# Side-chain changes in a minibinder against the putative phosphohistidine phosphatase SixA

The starting design is a minibinder of 71 residues that lays a loop across bacterial SixA, with a strand and two helices making further contacts. All structures here are computational predictions, and every effect is calculated from the modelled interface rather than measured.

Target sequence: MKTLLLLRHAKSSWADDRLSDFDRPLNDRGREDAPRMGKLLRQHDLVPDLIIASPAKRAASTAKRAAEAAGYEGEIRHADDLYLAEPEVYLGLARRADDRIATLMLVGHNPGIEECVGLLAGHDEVMPTGGLACFRLPIERWTDLRTTGHYELVGVWRPKEL

Starting binder sequence: MITIKARIEKNEDGERVVIFKDKDGEERRILVEDFDPPGGEPTPEIIAKMIKFRMKDPYYRENPVKVILLN

Predicted structure:
């Protein structure tokens, strides 16, 4: 049994148009929401064994703040190809995870992360900023993860609904 | 083929919002930030994808969608 968590970065700022998209930071709401999602992980006993995040400022900041609030003690791994990634990148990273990892969290961007959730679940789900999806995967090895497995989506949490 | 006229405006928080009328004539609003388009500028093709994902109605999902950006 494996658990996959997909977290879309929290709300970001558009206030400084001199910044590149990669460097665009969280706004005040995003800085508040990210630790709330981390506390939710702790409350549901879903603290990841490994966090892999897009290196974009907004995603890295979301991962850091959520990890701190969740009590995550490991390093956060950054994967360059998660920046504005298609669903296949999320699936590929998960399939390559060490089998000792029971709970994996990937932090990324729409529309790719939302598409990935839909493919895994077999139905559409909306992933707003800060949205968190949790899949229970009846697999022994990460390499057994299928794109259209119709896996159990045990929770979808959105900041505005907390 | 479905042709949708859309515009982009800023909301009270300075966030960009795609605005269009749905098949029932109702105004719909999609935050650009809910989709992370490259360079911060959504193309008509990206907006069409956003609409197809957000509306969840077969009318949009099962037909080609062309967006005309009015701004």
């Amino acid at each position: 049994m494996k658990t996959l968590l997909l977290l879309r970065h929290a709300k970001s700022s558009w206030a400084d148009d001199r910044l590149s998209d990669f460097d665009r930071p969280l706004n005040d709401r995003g800085r508040e929401d990210a630790p709330r999602m981390g506390k939710l992980l702790r409350q549901h006993d879903l603290v990841p064994d490994l966090i892999i995040a897009s290196p974009a400022k907004r995603a890295a900041s979301t991962a850091k703040r959520a990890a701190e609030a969740a009590g995550y003690e490991g390093e956060i791994r950054h994967a360059d190809d998660l920046y504005l990634a298609e669903p296949e990148v999320y699936l590929g990273l998960a399939r390559r995870a060490d089998d000792r990892i029971a709970t994996l969290m990937l932090v990324g961007h729409n529309p790719g992360i939302e598409e990935c959730v839909g493919l895994l679940a077999g139905h559409d789900e909306v992933m707003p900023t800060g949205g968190l999806a949790c899949f229970r995967l009846p697999i022994e090895r990460w390499t057994d993860l299928r794109t259209t497995g119709h896996y159990e989506l045990v929770g979808v949490w959105r900041p505005k609904e907390l | 083929m479905i042709t949708i006229k859309a515009r982009i405006e800023k909301n009270e928080d300075g966030e960009r919002v795609v605005i269009f009328k749905d098949k029932d004539g109702e105004e719909r609003r999609i935050l650009v930030e809910d989709f992370d388009p490259p360079g911060g500028e959504p193309t008509p093709e990206i907006i069409a994808k956003m609409i197809k994902f957000r509306m969840k109605d077969p009318y949009y999902r099962e037909n080609p969608v062309k967006v005309i950006l009015l701004n």

In the loop, the binder's Glu33, Asp34 and Asp36 meet the target's Arg8, while Phe35 and Pro38 rest against its Pro111 and Leu84. The binder's strand 2 reaches target Lys11 and Trp14, and its helices face Glu114, Glu115 and Asp124. Each design below alters the parent sequence, meaning the best one obtained up to that point, and is compared with it.

## D34T and K49I

With D34T and K49I, the predicted affinity for the target falls. Binder Asp34 forms a salt bridge with target Arg8 and backbone hydrogen bonds to Arg8 and Asn110, whereas Lys49, in helix 1, has no stable contact. Losing the charge is a plausible cause, but the variant cannot be placed reliably on the target, and the two changes cannot be separated.

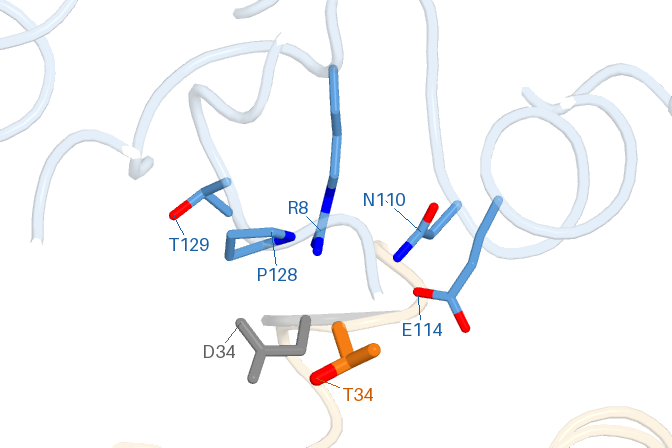
D34T near target Arg8 and Asn110, with the old side chain in gray, the new in orange and target residues in blue. These views use one predicted model apiece and draw its polar contacts as dashes; some don't hold up in repeat predictions, and the text doesn't count them.

## P37A

For P37A, predicted binding holds about steady. The binder's loop residue Pro37 only grazes target Asp21, and alanine similarly brushes Asp21 and Trp14. Gains and losses elsewhere may cancel, as when binder Glu33 replaces Glu15 in pairing with target Lys11. The parent sequence is retained.

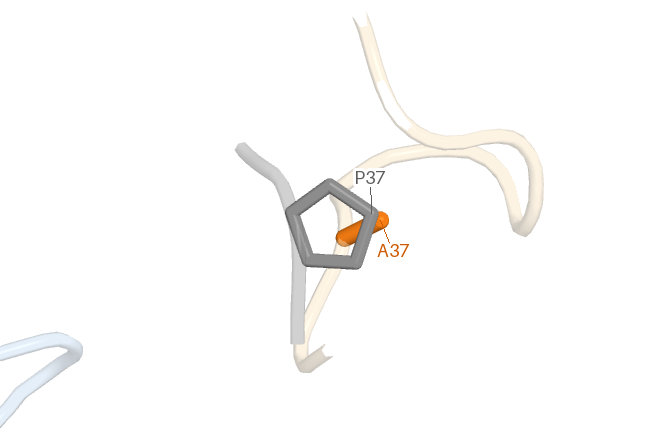
P37A, with no target residue near enough to be drawn.

## P37Y

P37Y appears highly beneficial to predicted binding and enters the parent sequence. Tyrosine makes only glancing contact with target Trp14, Asp21 and Leu84. Binder Glu33 exchanges contacts with target Ser12 and Trp14 for a salt bridge to Lys11, and binder Phe53 reaches Glu114. These shifts do not readily explain so large a gain, although the alanine result suggests that removing proline is not enough.

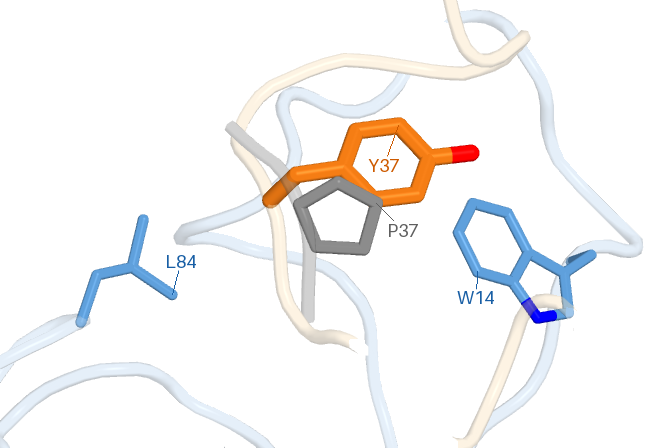
P37Y beside target Trp14 and Leu84.

## G40Y and L69Q

Judged against the parent sequence, G40Y with L69Q improves predicted binding, and both are kept. The binder's loop residue Gly40 scarcely reaches target Trp14, whereas tyrosine lies against Trp14 and Asp17. Position 69, in strand 4, has no stable contact in either form. The added aromatic surface is a likely contributor, though this pairing cannot establish that.

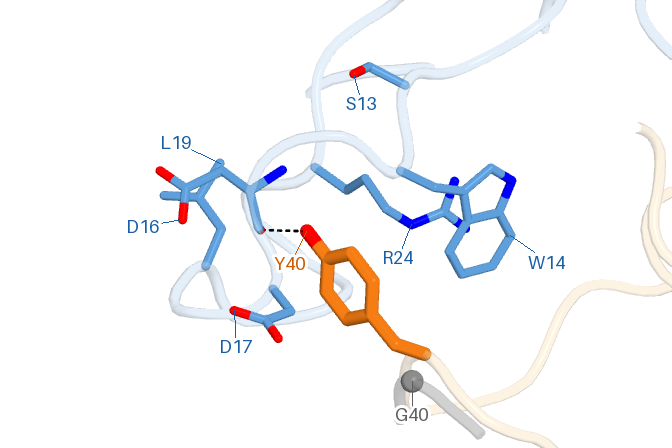
G40Y among target Trp14, Asp16, Asp17 and Arg24.

## Y40L and V65I

With Y40L and V65I applied, binding is expected to be reduced. Leucine still touches target Trp14 and Asp17, and binder position 65, in strand 4, stays off the interface. A flat ring may suit this surface better than a branched side chain, but V65I could share responsibility.

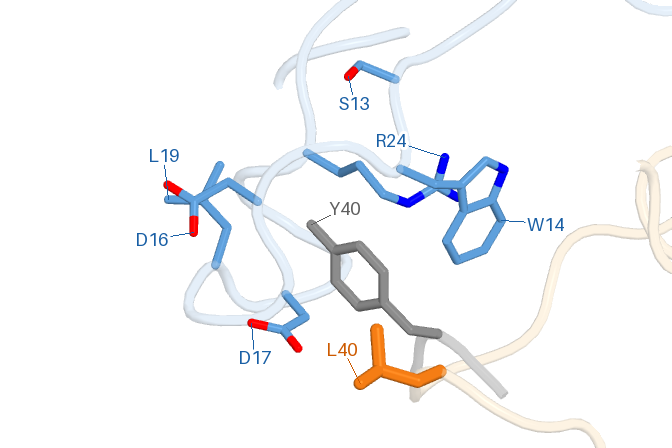
Y40L near target Trp14 and Asp17.

## E15D and R29E

With E15D and R29E, predicted affinity rises, and both changes are carried forward. Binder position 15, in strand 2, keeps its salt bridge to target Lys11 with the shorter acid. Position 29, in strand 3, has no lasting contact before or after. The contacts leave the gain unexplained.

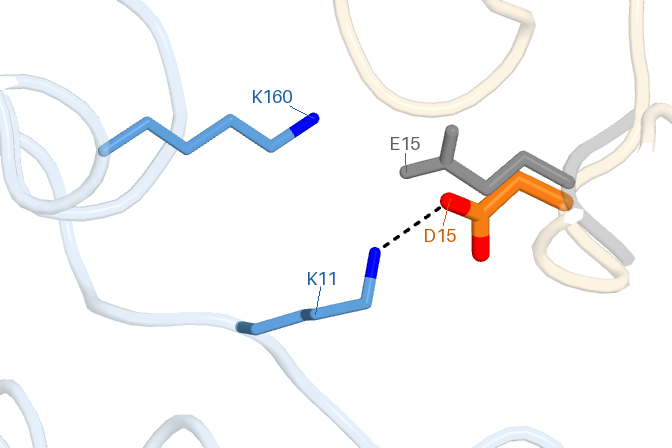
E15D with target Lys11 and Lys160.

## K56A

K56A is predicted to make binding deteriorate. The binder's loop residue Lys56 forms a salt bridge with target Asp124, which the short, uncharged alanine hardly reaches. Losing that pairing probably accounts for the decline, though binder Tyr40 also loses contact with target Asp17.

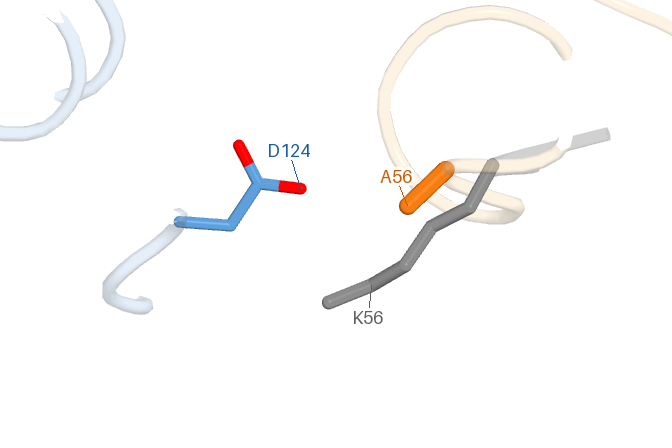
K56A opposite target Asp124.

## F53Y and R54F

Together, F53Y and R54F appear severely detrimental in the model. In the binder's helix 1, Phe53 lies against target Pro111, Glu114 and Glu115, and Arg54 pairs with Glu114. Tyr53 stays against Pro111 and Glu115 and hydrogen-bonds to Glu114, but Phe54 makes no stable contact. The lost salt bridge may matter, although either change could be responsible.

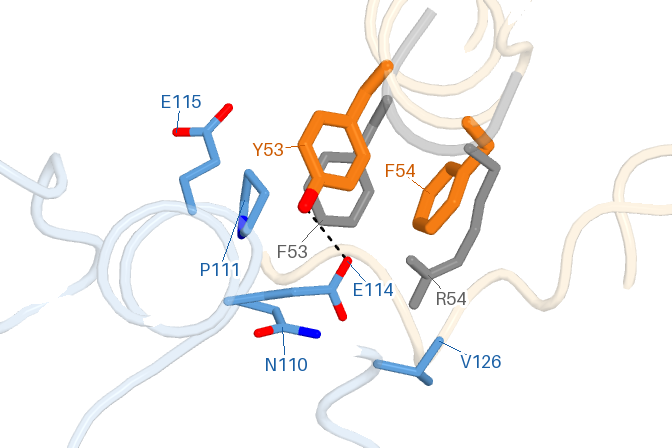
F53Y and R54F facing target Pro111, Glu114 and Glu115.

## Y40P

Relative to the parent sequence, Y40P diminishes predicted binding. Binder Tyr40 here spans target Trp14, Asp16, Asp17 and Arg24 and hydrogen-bonds to the Asp16 backbone. Proline retains only Trp14. This single change supports the inference that the reach and hydrogen bonding of tyrosine are useful, though proline may also constrain the loop.

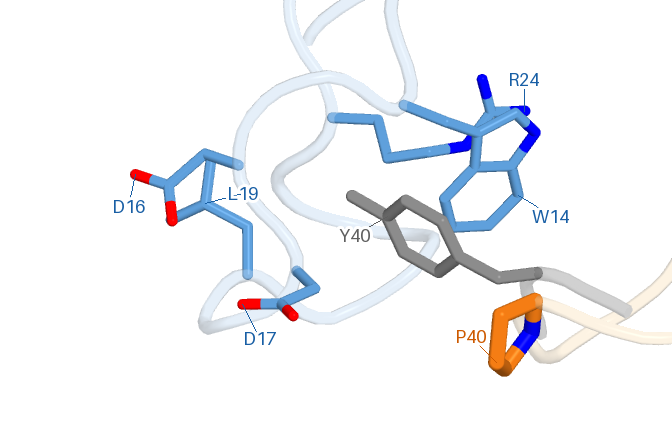
Y40P with target Trp14, Asp16, Asp17 and Arg24.

## D15E

With D15E applied, binding is expected to weaken. This reversal leaves binder Glu29 in place and so isolates a preference for aspartate at position 15. Both acids pair with target Lys11; the shorter may do so with better geometry or less loss of flexibility, but the contacts do not distinguish them.

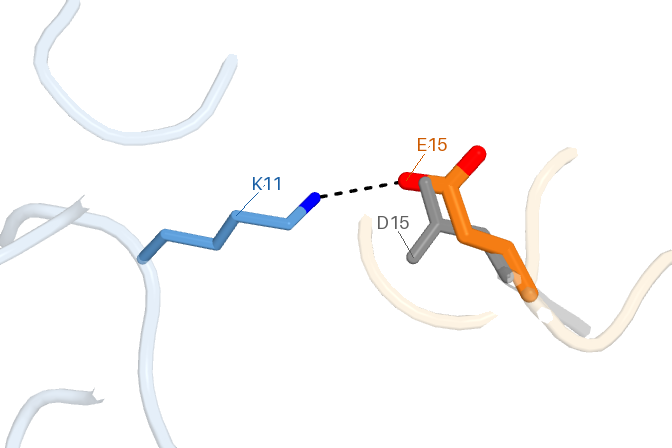
D15E next to target Lys11.

## M50L

With M50L, computed affinity rises, and the change joins the parent sequence. Neither side chain at this position in binder helix 1 touches the target consistently, but binder Asp36 gains close contact with target Asn110. The effect is presumably indirect, perhaps through how the helix supports the loop.

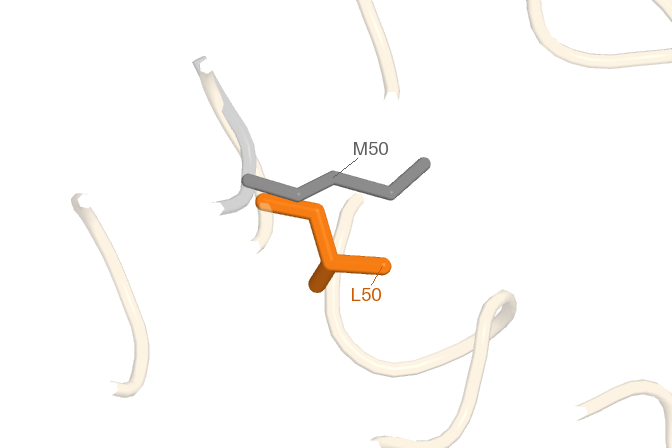
M50L, with no target residue within drawing range.

## F53K

For F53K, predicted binding deteriorates sharply. Binder Phe53 covers target Asn110, Pro111 and Glu114, while lysine touches only Glu114 and forms no salt bridge despite its charge. Elsewhere, binder Arg16, Asp36 and Tyr40 lose interactions with target Trp14, Asn110 and Asp16, respectively. The nonpolar ring seems to help seat the wider interface.

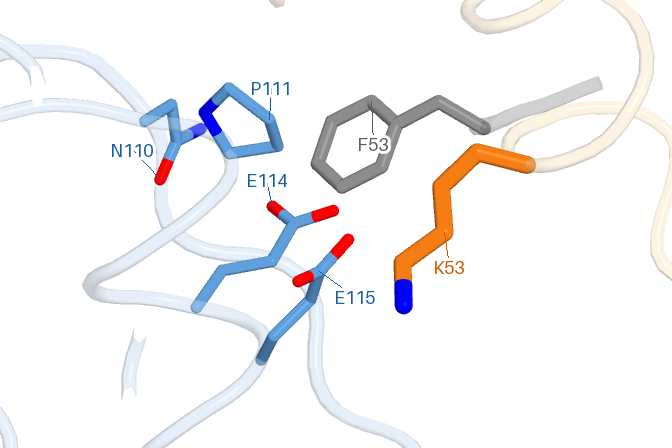
F53K facing target Asn110, Pro111 and Glu114.

## F53Y

F53Y alone appears strongly detrimental to modelled binding. Tyrosine contacts target Glu114 and Glu115 but leaves Asn110 and Pro111. Binder Asp36 also loses close contact with Asn110, and a salt bridge from binder Lys56 to target Asp124 does not compensate. The site apparently accommodates the added hydroxyl poorly, so the earlier decline with R54F cannot be assigned simply to losing arginine.

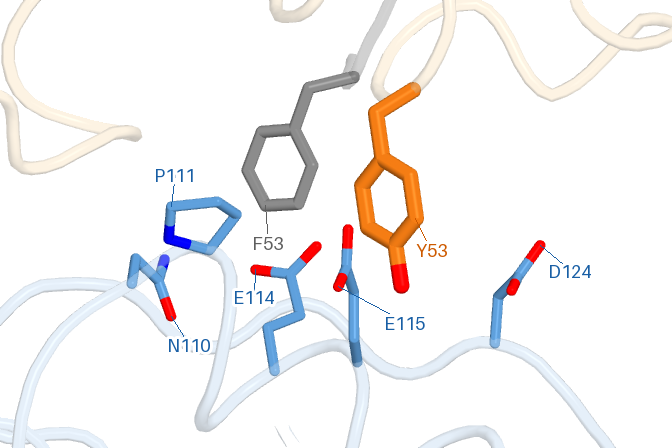
F53Y near target Asn110, Pro111, Glu114 and Glu115.

## E33D and G39Y

Compared with the parent sequence, E33D with G39Y confers weaker predicted binding. In the binder loop, Asp33 preserves the backbone hydrogen bond to target Arg8 and the salt bridge to Lys11, and adds a hydrogen bond to Trp14. Tyr39, like glycine, only skims Trp14 and Asp21. The contacts do not explain the decline or identify which change causes it.

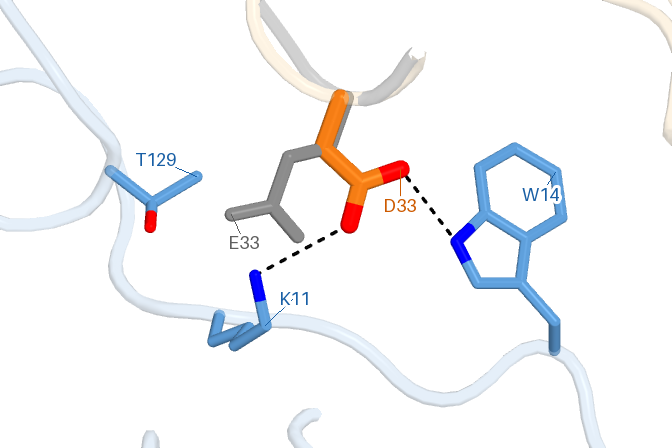
E33D with target Lys11, Trp14 and Thr129.

## D36N

With D36N applied, binding is expected to be greatly reduced. The binder's loop residue Asp36 forms salt bridges with target Arg8 and Arg58, hydrogen-bonds to His9 and the Asn110 backbone, and nestles against His109. Asparagine hydrogen-bonds to Arg58, touches Leu84 and keeps the link between its backbone and that of Asn110, but loses the salt bridges and histidine contacts. Because the two side chains are similar in size, the negative charge is probably what this basic pocket requires.

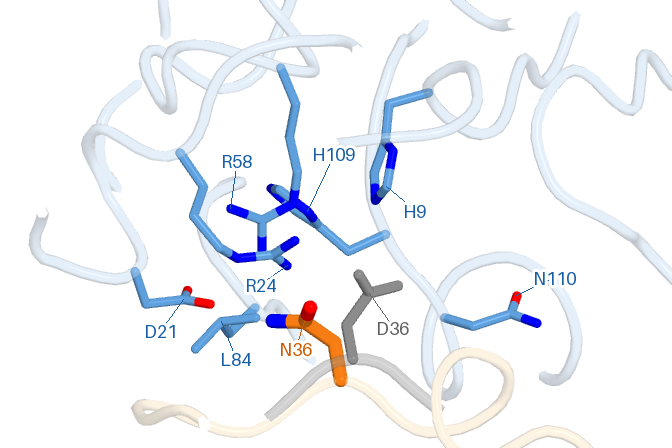
D36N among target His9, Arg58, Leu84, His109 and Asn110.

## D36Q and G39R

With D36Q and G39R, predicted affinity falls steeply. Binder Gln36 merely rests against target Asn110, and Arg39 only grazes Trp14. Binder Asp34 pairs with target Arg8 but loses its backbone hydrogen bond to Asn110, while binder Arg54 approaches the like-charged Arg8. The result is consistent with a need for aspartate at position 36, although G39R may contribute.

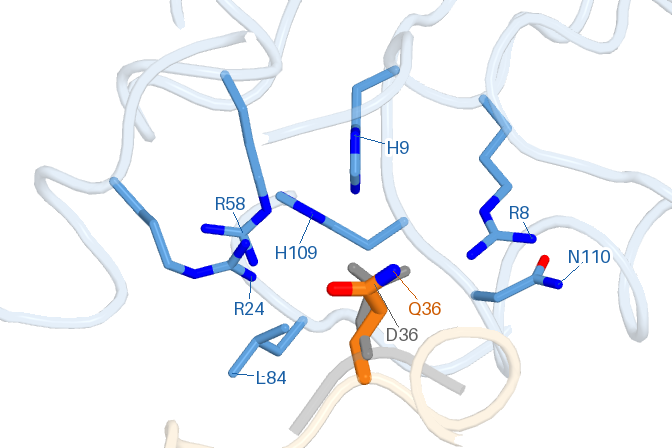
D36Q near target Arg8, His9, Arg58 and Asn110.

## The resulting design

The best design combines E15D, R29E, P37Y, G40Y, M50L and L69Q. It is predicted to bind far better than the starting design, and its interface is modelled with confidence.

Final binder sequence: MITIKARIEKNEDGDRVVIFKDKDGEEREILVEDFDYPGYEPTPEIIAKLIKFRMKDPYYRENPVKVIQLN

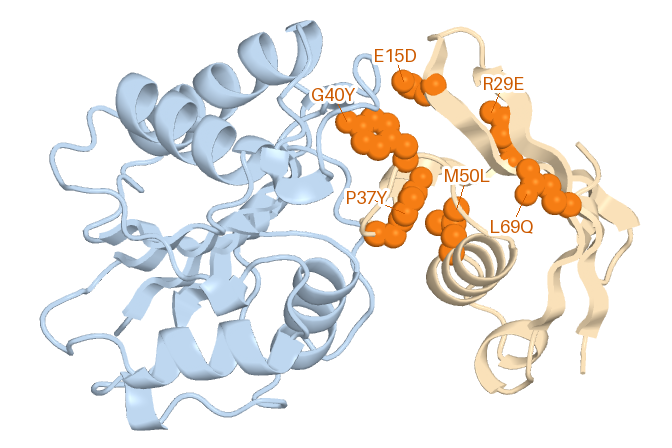
The final complex, with the target in pale blue, the binder in pale orange and the side chains that differ from the start as orange spheres.

## What the predictions favor

The predictions favor an interface built on binder Asp36, whose carboxylate sits among target Arg8, His9, Arg58 and His109, and binder Phe53, whose ring covers Asn110, Pro111 and Glu114. Even close substitutes, asparagine at 36 or tyrosine at 53, are best avoided, as is lysine at 53.

Around these anchors, the models prefer tyrosine at binder position 40, against the target loop containing Trp14, and disfavor proline there. They also prefer aspartate to glutamate at 15, opposite target Lys11, and lysine to alanine at 56, beside Asp124. Tyr37 and Leu50 are favored despite little or no direct contact. Retaining binder Glu33, Asp34 and Arg54, and avoiding bulky side chains at 39, is prudent but less certain, since those positions are changed only in pairs.